A proline set within a helix marks this site on a DUF190 domain-containing protein from Granulicella. The binder is a nanobody, numbered sequentially along its chain rather than by an antibody scheme. Every structure here, and every gain, loss or tie, is computed rather than measured.

Target sequence: MLIPGKAVKVSIYLTDGASHHGESVCSSILNFLFQSSVSGATALKGFAGFGSDHHLHTSTSIFLADRLPVKIEFIETREKADELMPKLIELARTGMIEMQETTVVKAAG

Starting nanobody: QVQLVESGGGLVQAGGSLRLSCTASGRTSSILLLAWFRQAPGKERDRVSAIITVGFGTWYHDSVKGRFTISRDNAKNTVYLQMNSLKPEDTAVYYCAAVTNDGDEYEEPDYYWGQGTQVTVSS

Backbone model:
Amino acid sequence: MLIPGKAVKVSIYLTDGASHHGESVCSSILNFLFQSSVSGATALKGFAGFGSDHHLHTSTSIFLADRLPVKIEFIETREKADELMPKLIELARTGMIEMQETTVVKAAG
Amino acid sequence: QVQLVESGGGLVQAGGSLRLSCTASGRTSSILLLAWFRQAPGKERDRVSAIITVGFGTWYHDSVKGRFTISRDNAKNTVYLQMNSLKPEDTAVYYCAAVTNDGDEYEEPDYYWGQGTQVTVSS
């Protein structure tokens, strides 16, 4: 249960359209976080960017438009983030996951 | 490509302990996570425990929390499952599995699997 004080922000970087056995990776991660009762999560879709394929993806390129960058982020206790991390890695094997220390000033309520 | 070899299975009386080992070879630097699964007769393969290879992160199925402990020795590319207070319902073939980052950004890869090791717990 998230309360004001020390916490971590987890950021997961993906490509829009990433899938596993035909299922969206982004949707799978959001569903997992929801079912895990995290206090909240946000998915953000980038207008342009590049990743490990070293190609610049933009929303104006018709052949690369479905590979725009996506970021999923949430804030939790370090202990809960550590418990969720194995499944997050399982879901986002080719994406990047980072964790940053932060301070919750006001918990969502 | 990663190869996984399990060992340490066997027959044990209820209440006893076993320690399973899984050694990885090949492109081990690509491994993000090592996990144990088990499959009892007539049942689907089920997740038991997992550990990430960088940083801290472990997961346990509720049925094994407090009894099983996963750990790793990165120098040996080996993951362990210490199984204490074993029960007949823990009887299964135990599989080591690895998650790697060697897929493409569009389609996430499947697991690499070991051959399995039999654990039998007699009452």

That proline is the target's Pro86. The nanobody's CDR1 and CDR2 loops rest on its helix, while CDR3 reaches the target's Arg93 and neighbouring loops. Each design makes substitutions in the incumbent, the best nanobody so far.

## Design 1: positions 57 and 110

Gly57 grazes the target's Asp82 and Pro86, while Asp110 hydrogen-bonds to the target's His21 and, through its backbone, Arg93. What is the expected outcome of Gly57 to Asn with Asp110 to Trp?

Binding is likely impaired, and no reliable pose emerges. Both side chains grow and an acid is lost, but either substitution could be responsible.

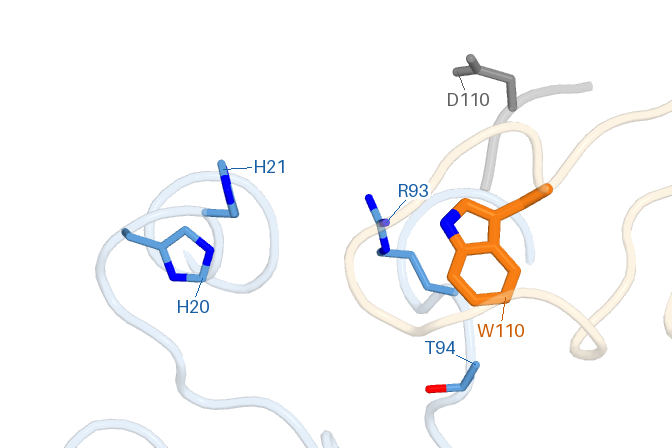
Asp110 to Trp near His20, His21, Arg93 and Thr94, with the old side chain gray, the new one orange and target residues blue. Only one of the repeated predictions is pictured each time, with dashes for its possible hydrogen bonds; the text follows the consensus of the predictions, so the two can differ.

## Design 2: positions 32 and 105

Leu32 rests against the target's Ile89 and Arg93. Glu105 hydrogen-bonds to the target's Ser52, close to the like charge of its Asp53. Do Leu32 to Phe and Glu105 to Asn damage the interface?

Yes, predicted binding suffers, and the nanobody cannot be placed with confidence. The shorter Asn might fall short of Ser52, though neither substitution is isolated.

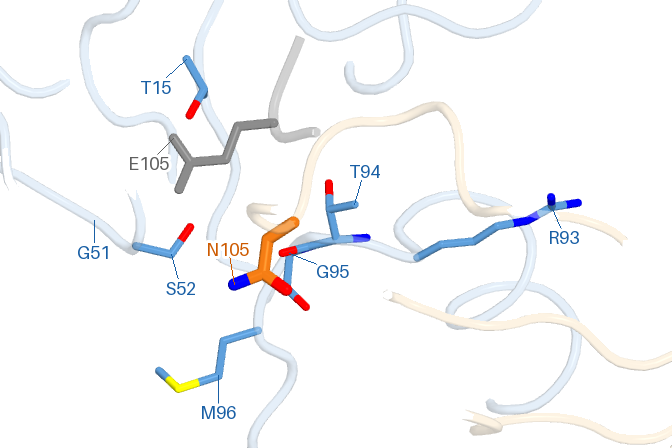
Glu105 to Asn, overlaid on the earlier pose, near the target's Thr15, Ser52 and Thr94.

## Design 3: positions 50 and 105

Ala50 only brushes the target's Pro86, and Glu105 bonds to the target's Ser52. Is Ala50 to Asp with Glu105 to Asp a neutral change?

No, it is predicted to be detrimental, and the pose is uncertain. A carboxylate beside a nonpolar proline ring may be costly, as may shortening residue 105.

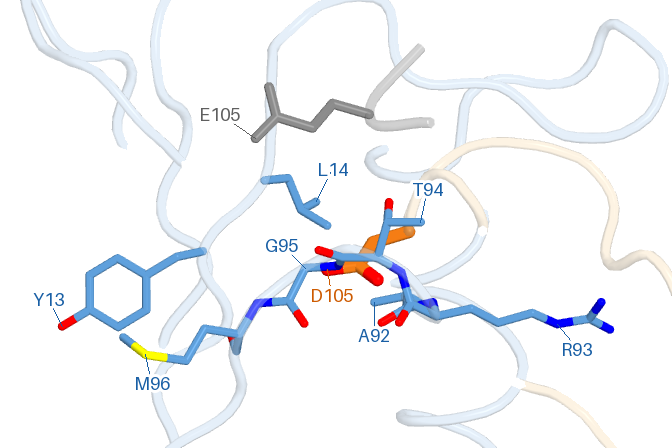
Glu105 to Asp, overlaid on the earlier pose, near the target's Arg93, Thr94 and Met96.

## Design 4: positions 100 and 110

Thr100 lightly touches the target's Arg93, to which the backbone of Asp110 bonds. Does a variant with Thr100 to Arg and Asp110 to His lose or gain affinity?

It loses predicted affinity and has no dependable pose. Adding a positive charge and removing a negative one beside an arginine is plausibly unfavorable.

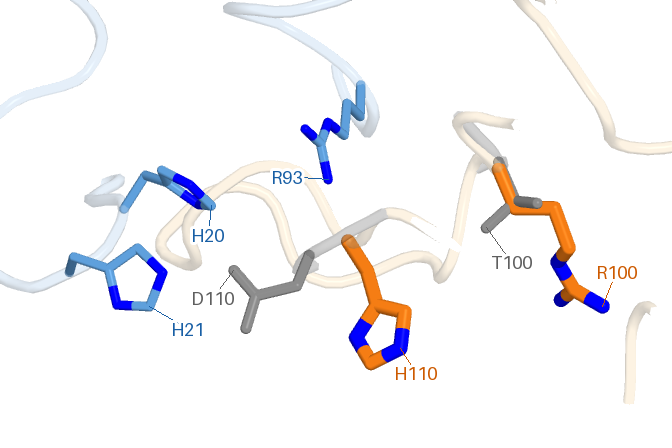
Thr100 to Arg and Asp110 to His, overlaid on the earlier pose, near the target's His20, His21 and Arg93.

## Design 5: positions 56 and 59

Phe56 skims the target's Arg78 and Asp82, and Trp59 lies against the target's Pro86. Would Phe56 to Asn with Trp59 to Phe outcompete the incumbent?

Plausibly not; they look evenly matched in the prediction. Phe59 still covers the proline and Asn56 brushes Asp82, while Tyr106 and Glu107 lose hydrogen bonds to the target's Ser19. A smaller ring seems adequate here, but the starting nanobody remains the incumbent.

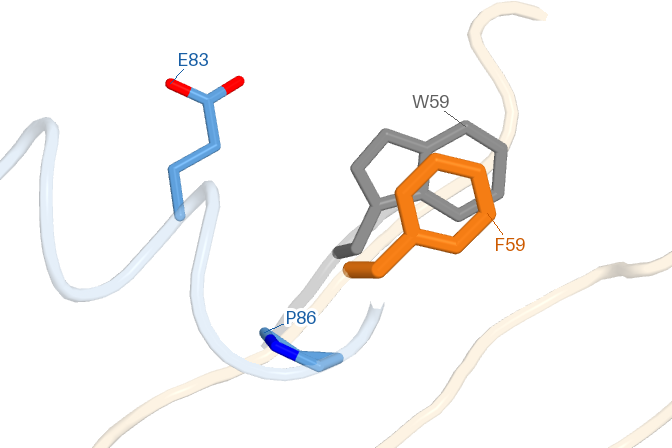
Trp59 to Phe beside the target's Glu83 and Pro86.

## Design 6: positions 56 and 110

Phe56 sits at the fringe, by the target's Arg78 and Asp82, and Asp110 bonds to the target's His21 and Arg93. How should Phe56 to Ala with Asp110 to Glu compare?

Predicted binding improves, and both substitutions carry forward. Ala56 grazes Asp82, and Glu110 merely brushes Arg93. Elsewhere, Glu108 bonds to His21, Tyr106 meets the target's Ala18, and Glu105 settles against the target's Thr94, leaving the target's Ser52 and Asp53. Relieved repulsion from Asp53 may contribute, but the credit cannot be divided.

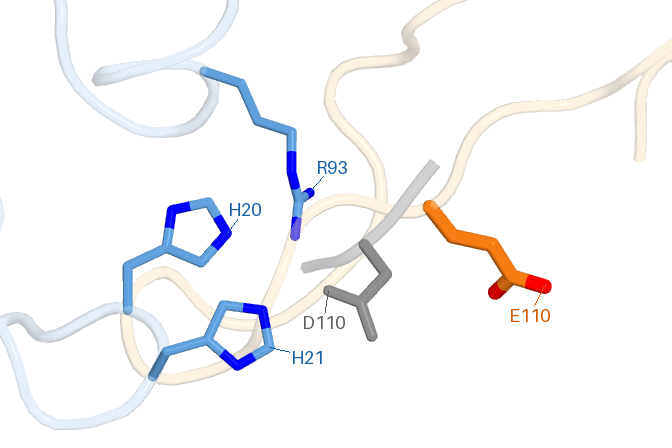
Asp110 to Glu near the target's His20, His21 and Arg93.

## Design 7: positions 50, 52 and 110

Ala50 now sits against the target's Pro86, Ile52 covers the target's Met85, Pro86 and Ile89, and Glu110 brushes the target's Arg93. Do Ala50 to Leu, Ile52 to Thr and Glu110 to Ser harm the interface?

Yes, predicted binding suffers badly, with no convincing pose. Helix packing and CDR3 charge change together, so the cause is unresolved.

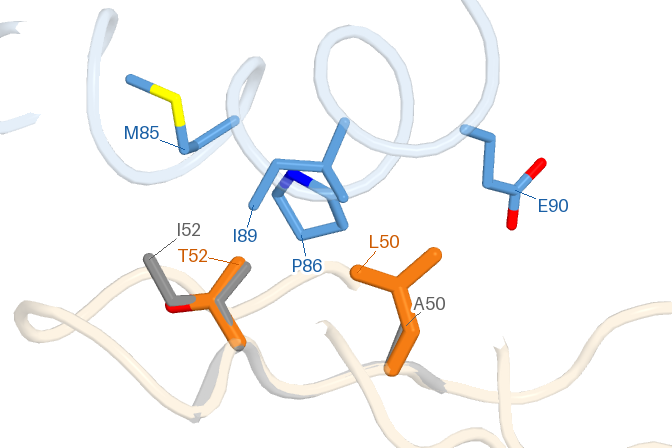
Ala50 to Leu and Ile52 to Thr, overlaid on the earlier pose, beside the target's Met85, Pro86, Ile89 and Glu90.

## Design 8: positions 50 and 105

Ala50 contacts the target's Pro86, while Glu105 bonds to the target's Thr15 and rests on its Ala18 and Thr94. Are Ala50 to Leu and Glu105 to Leu neutral together?

No, they are predicted to be strongly detrimental, leaving no trustworthy pose. Leucine cannot keep a side-chain hydrogen bond, but the contacts do not explain so large a loss.

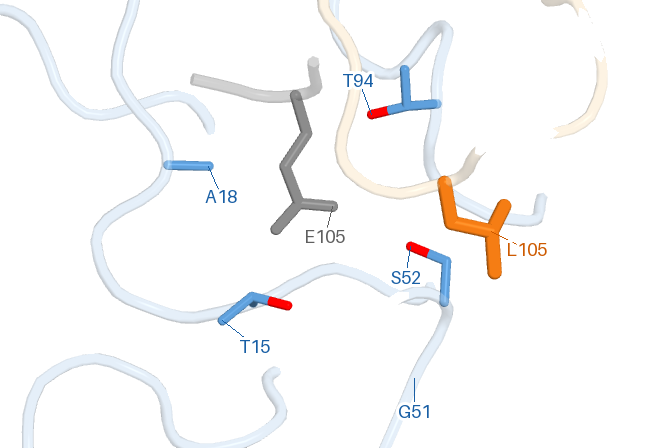
Glu105 to Leu, overlaid on the earlier pose, near the target's Thr15, Ala18, Ser52 and Thr94.

## Design 9: positions 50 and 110

With Ala50 on the target's Pro86 and Glu110 just reaching the target's Arg93, do Ala50 to Leu and Glu110 to Ser lower or raise affinity?

Predicted affinity falls sharply, again without a settled pose. Ile52 is intact, so a loss like that of design 7 does not require changing it. Leu50 recurs in these losses, but always with a CDR3 acid removed, so it cannot be blamed alone.

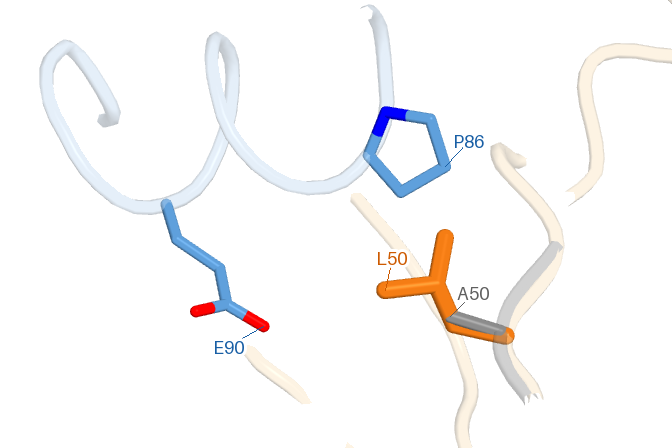
Ala50 to Leu, overlaid on the earlier pose, beside the target's Pro86 and Glu90.

## Design 10: positions 56 and 58

Ala56 grazes the target's Asp82, with which Thr58 shares a backbone-to-backbone hydrogen bond. Would Ala56 to Gly with Thr58 to Gly outcompete the incumbent?

No, it is predicted to lose by a wide margin, and its placement is uncertain. Glycines now run from 55 through 58, which may leave CDR2 too flexible to hold that bond.

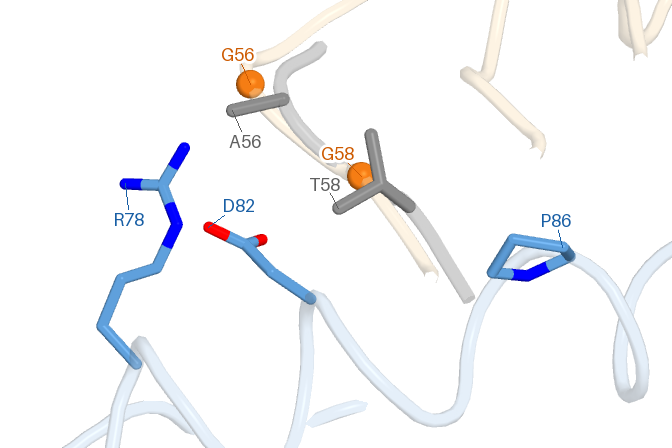
Ala56 to Gly and Thr58 to Gly near the target's Arg78, Asp82 and Pro86.

## Design 11: positions 52 and 99

Ile52 lies across the target's Met85, Pro86 and Ile89, and Val99 leans on the target's Arg93. What is expected of Ile52 to Thr with Val99 to Leu?

Binding is likely improved, and this becomes the incumbent. Thr52, branched like isoleucine, keeps the same partners, while the longer Leu99 rests on the target's Glu90. Tyr106 and Glu108 lose some packing against the target's Gly17, Ala18 and His20. A better fit along the helix may compensate, though neither substitution is tested alone.

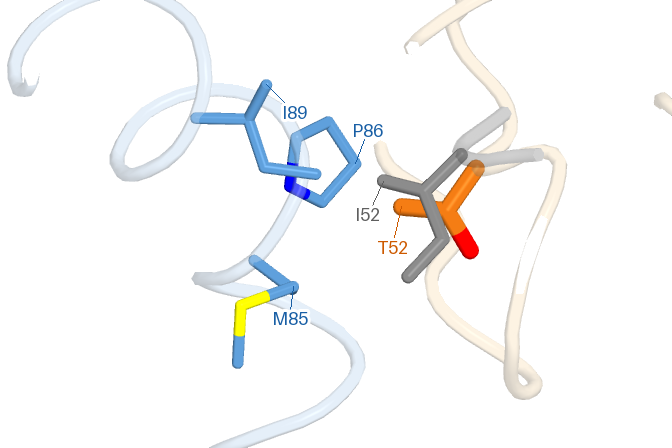
Ile52 to Thr against the target's Met85, Pro86 and Ile89.

## Design 12: positions 57, 58 and 108

Gly57 skims the target's Asp82, Met85 and Pro86, and Thr58 bonds to that aspartate's backbone. Glu108 now packs and forms a salt bridge with the target's Arg93. Do Gly57 to Trp, Thr58 to Ile and Glu108 to Trp damage the interface?

Yes, predicted binding suffers greatly, and the pose shifts. Trp57 presses on the helix and Trp108 on the target's His20, His21 and Leu91. However, Ile58 has no steady contact, the Arg93 bridge disappears, and so does the bridge from the binder's Arg47 to the target's Glu90. The bulky rings apparently gain contact at the expense of these polar anchors.

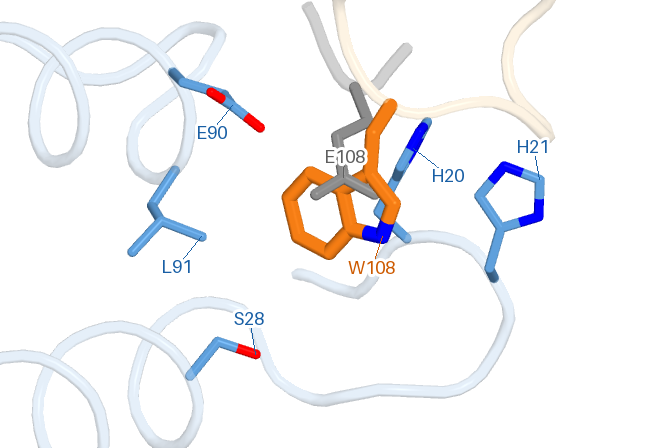
Glu108 to Trp, with the old binder overlaid on the new pose, near the target's His20, His21 and Leu91.

## Design 13: positions 58 and 59

Thr58 holds the backbone of the target's Asp82, and Trp59 covers the target's Pro86. Is Thr58 to Ile with Trp59 to Tyr neutral?

No, the predicted effect is detrimental. Both contacts survive, and Glu108 even gains a hydrogen bond to the target's His21, so the contacts leave this loss unexplained.

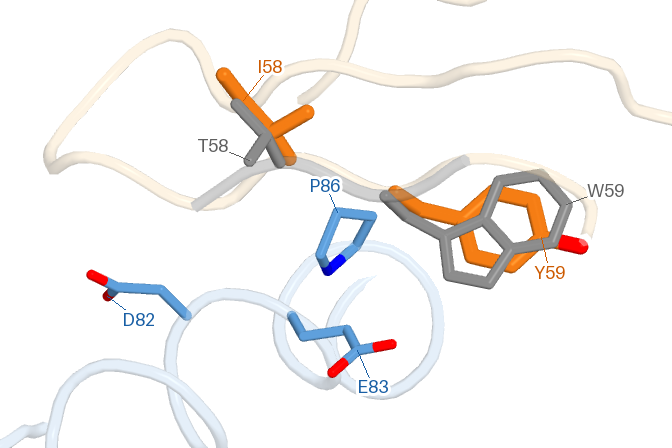
Thr58 to Ile and Trp59 to Tyr beside the target's Asp82, Glu83 and Pro86.

## Design 14: positions 107 and 111

Glu107 hardly touches the target's Thr94, whereas Tyr111 lies against the target's Glu90. Does Glu107 to Asp with Tyr111 to Lys lose or gain affinity?

It loses a great deal of predicted affinity. Asp107 stays marginal, brushing the target's Arg93 and Thr94, and Lys111 scarcely reaches Glu90 despite its opposite charge. Losing the ring's packing is the likelier cause.

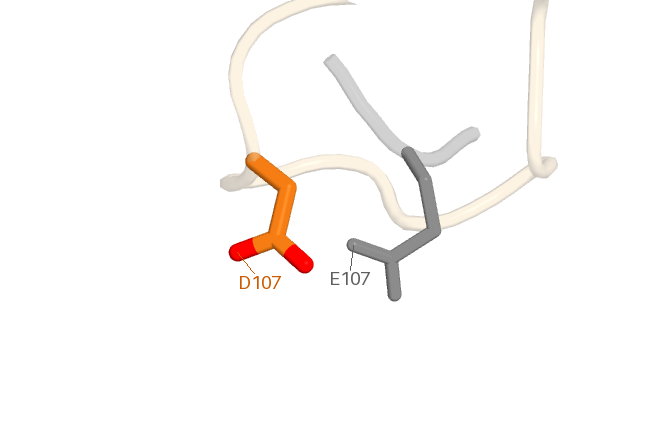
Glu107 to Asp, with the old binder overlaid on the new pose and no target residue close enough to draw.

## Design 15: positions 32 and 107

Leu32 rests on the target's Ile89, and Glu107 grazes the target's Thr94. Would Leu32 to Phe with Glu107 to Lys outcompete the incumbent?

Plausibly not; the prediction is about even, and the incumbent stays. Phe32 and Lys107 keep the same contacts. Tolerance of a charge reversal at 107 strengthens the suspicion that design 14 suffered from losing Tyr111.

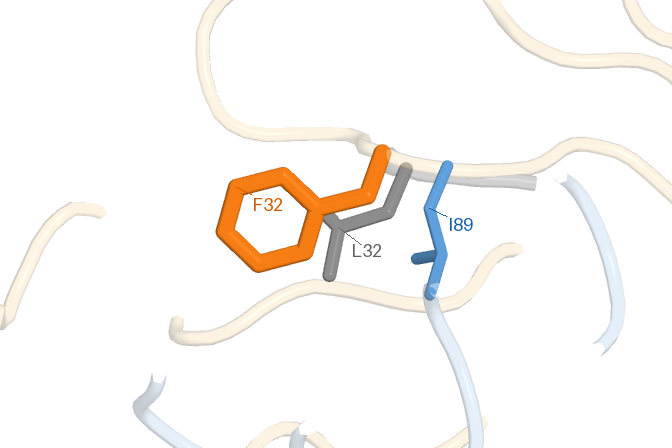
Leu32 to Phe beside the target's Ile89.

## Design 16: positions 50, 105 and 108

Ala50 contacts the target's Pro86, Glu105 now only brushes the target's Thr94, and Glu108 bridges to the target's Arg93. What is the expected outcome of Ala50 to Leu, Glu105 to Leu and Glu108 to Asp?

Binding is likely improved, and all three are kept. Leu50 rests on Pro86, Leu105 grazes the target's Ser52 and Thr94, and Asp108 preserves the salt bridge. Leu33 gains contact with the target's Ile89, Trp59 with the target's Lys87, and Tyr106 bonds to the Ser52 backbone. The same leucines fared badly in design 8, so their effect seems to depend on context, here Thr52, Leu99 and Asp108.

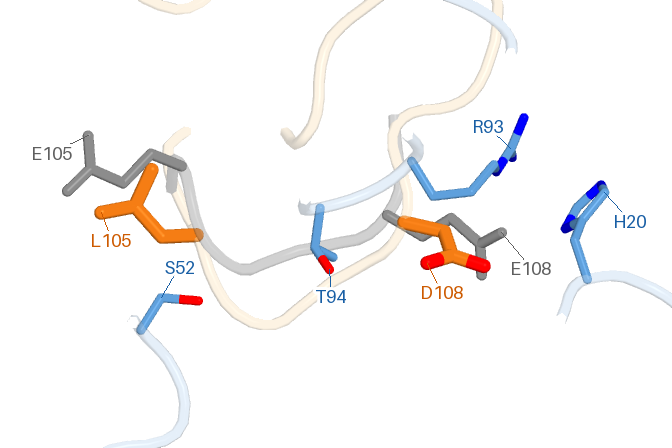
Glu105 to Leu and Glu108 to Asp near the target's His20, Ser52, Arg93 and Thr94.

## What this target wants

Design 16 is the best overall, with a confidently modelled interface and far better predicted binding than the start. It carries Ala50 to Leu, Ile52 to Thr, Phe56 to Ala, Val99 to Leu, Glu105 to Leu, Glu108 to Asp and Asp110 to Glu.

Final nanobody: QVQLVESGGGLVQAGGSLRLSCTASGRTSSILLLAWFRQAPGKERDRVSLITTVGAGTWYHDSVKGRFTISRDNAKNTVYLQMNSLKPEDTAVYYCAALTNDGDLYEDPEYYWGQGTQVTVSS

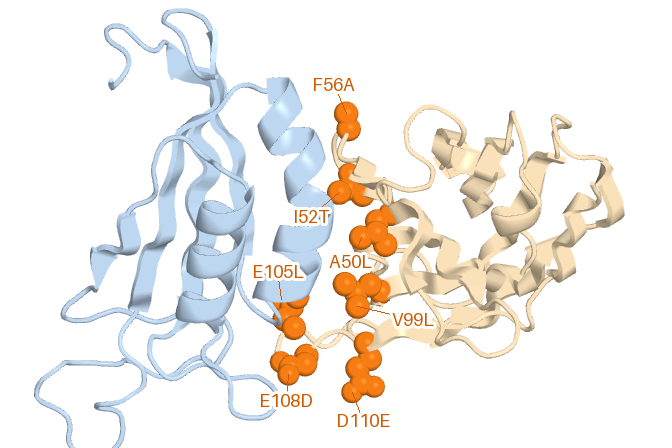
The final complex, with the target pale blue, the binder pale orange and side chains that differ from the start as orange spheres.

The predictions favor a largely nonpolar cover for the target's Met85, Pro86 and Ile89, supplied by the binder's Leu32, Leu33, Leu50, Thr52 and aromatic Trp59. The target's Glu90 is best met by a ring at 111, with Leu99 alongside, and its Arg93 by an acid at 108 and Pro109.

Polar contacts frame this core. The binder's Arg47 and Lys65 bridge to the target's Glu90 and Glu83, Thr58 bonds to the backbone of the target's Asp82, and Tyr106 engages the target's loop from Ser52 to His54. Binder positions 32, 56 and 107 appear to allow some variety.

The predictions disfavor designs with a glycine-rich CDR2, bulky rings at 57 and 108, lysine at 111, or no acid at 110. Since substitutions always came in groups, these preferences are inferences, and each is best judged alongside its neighbours.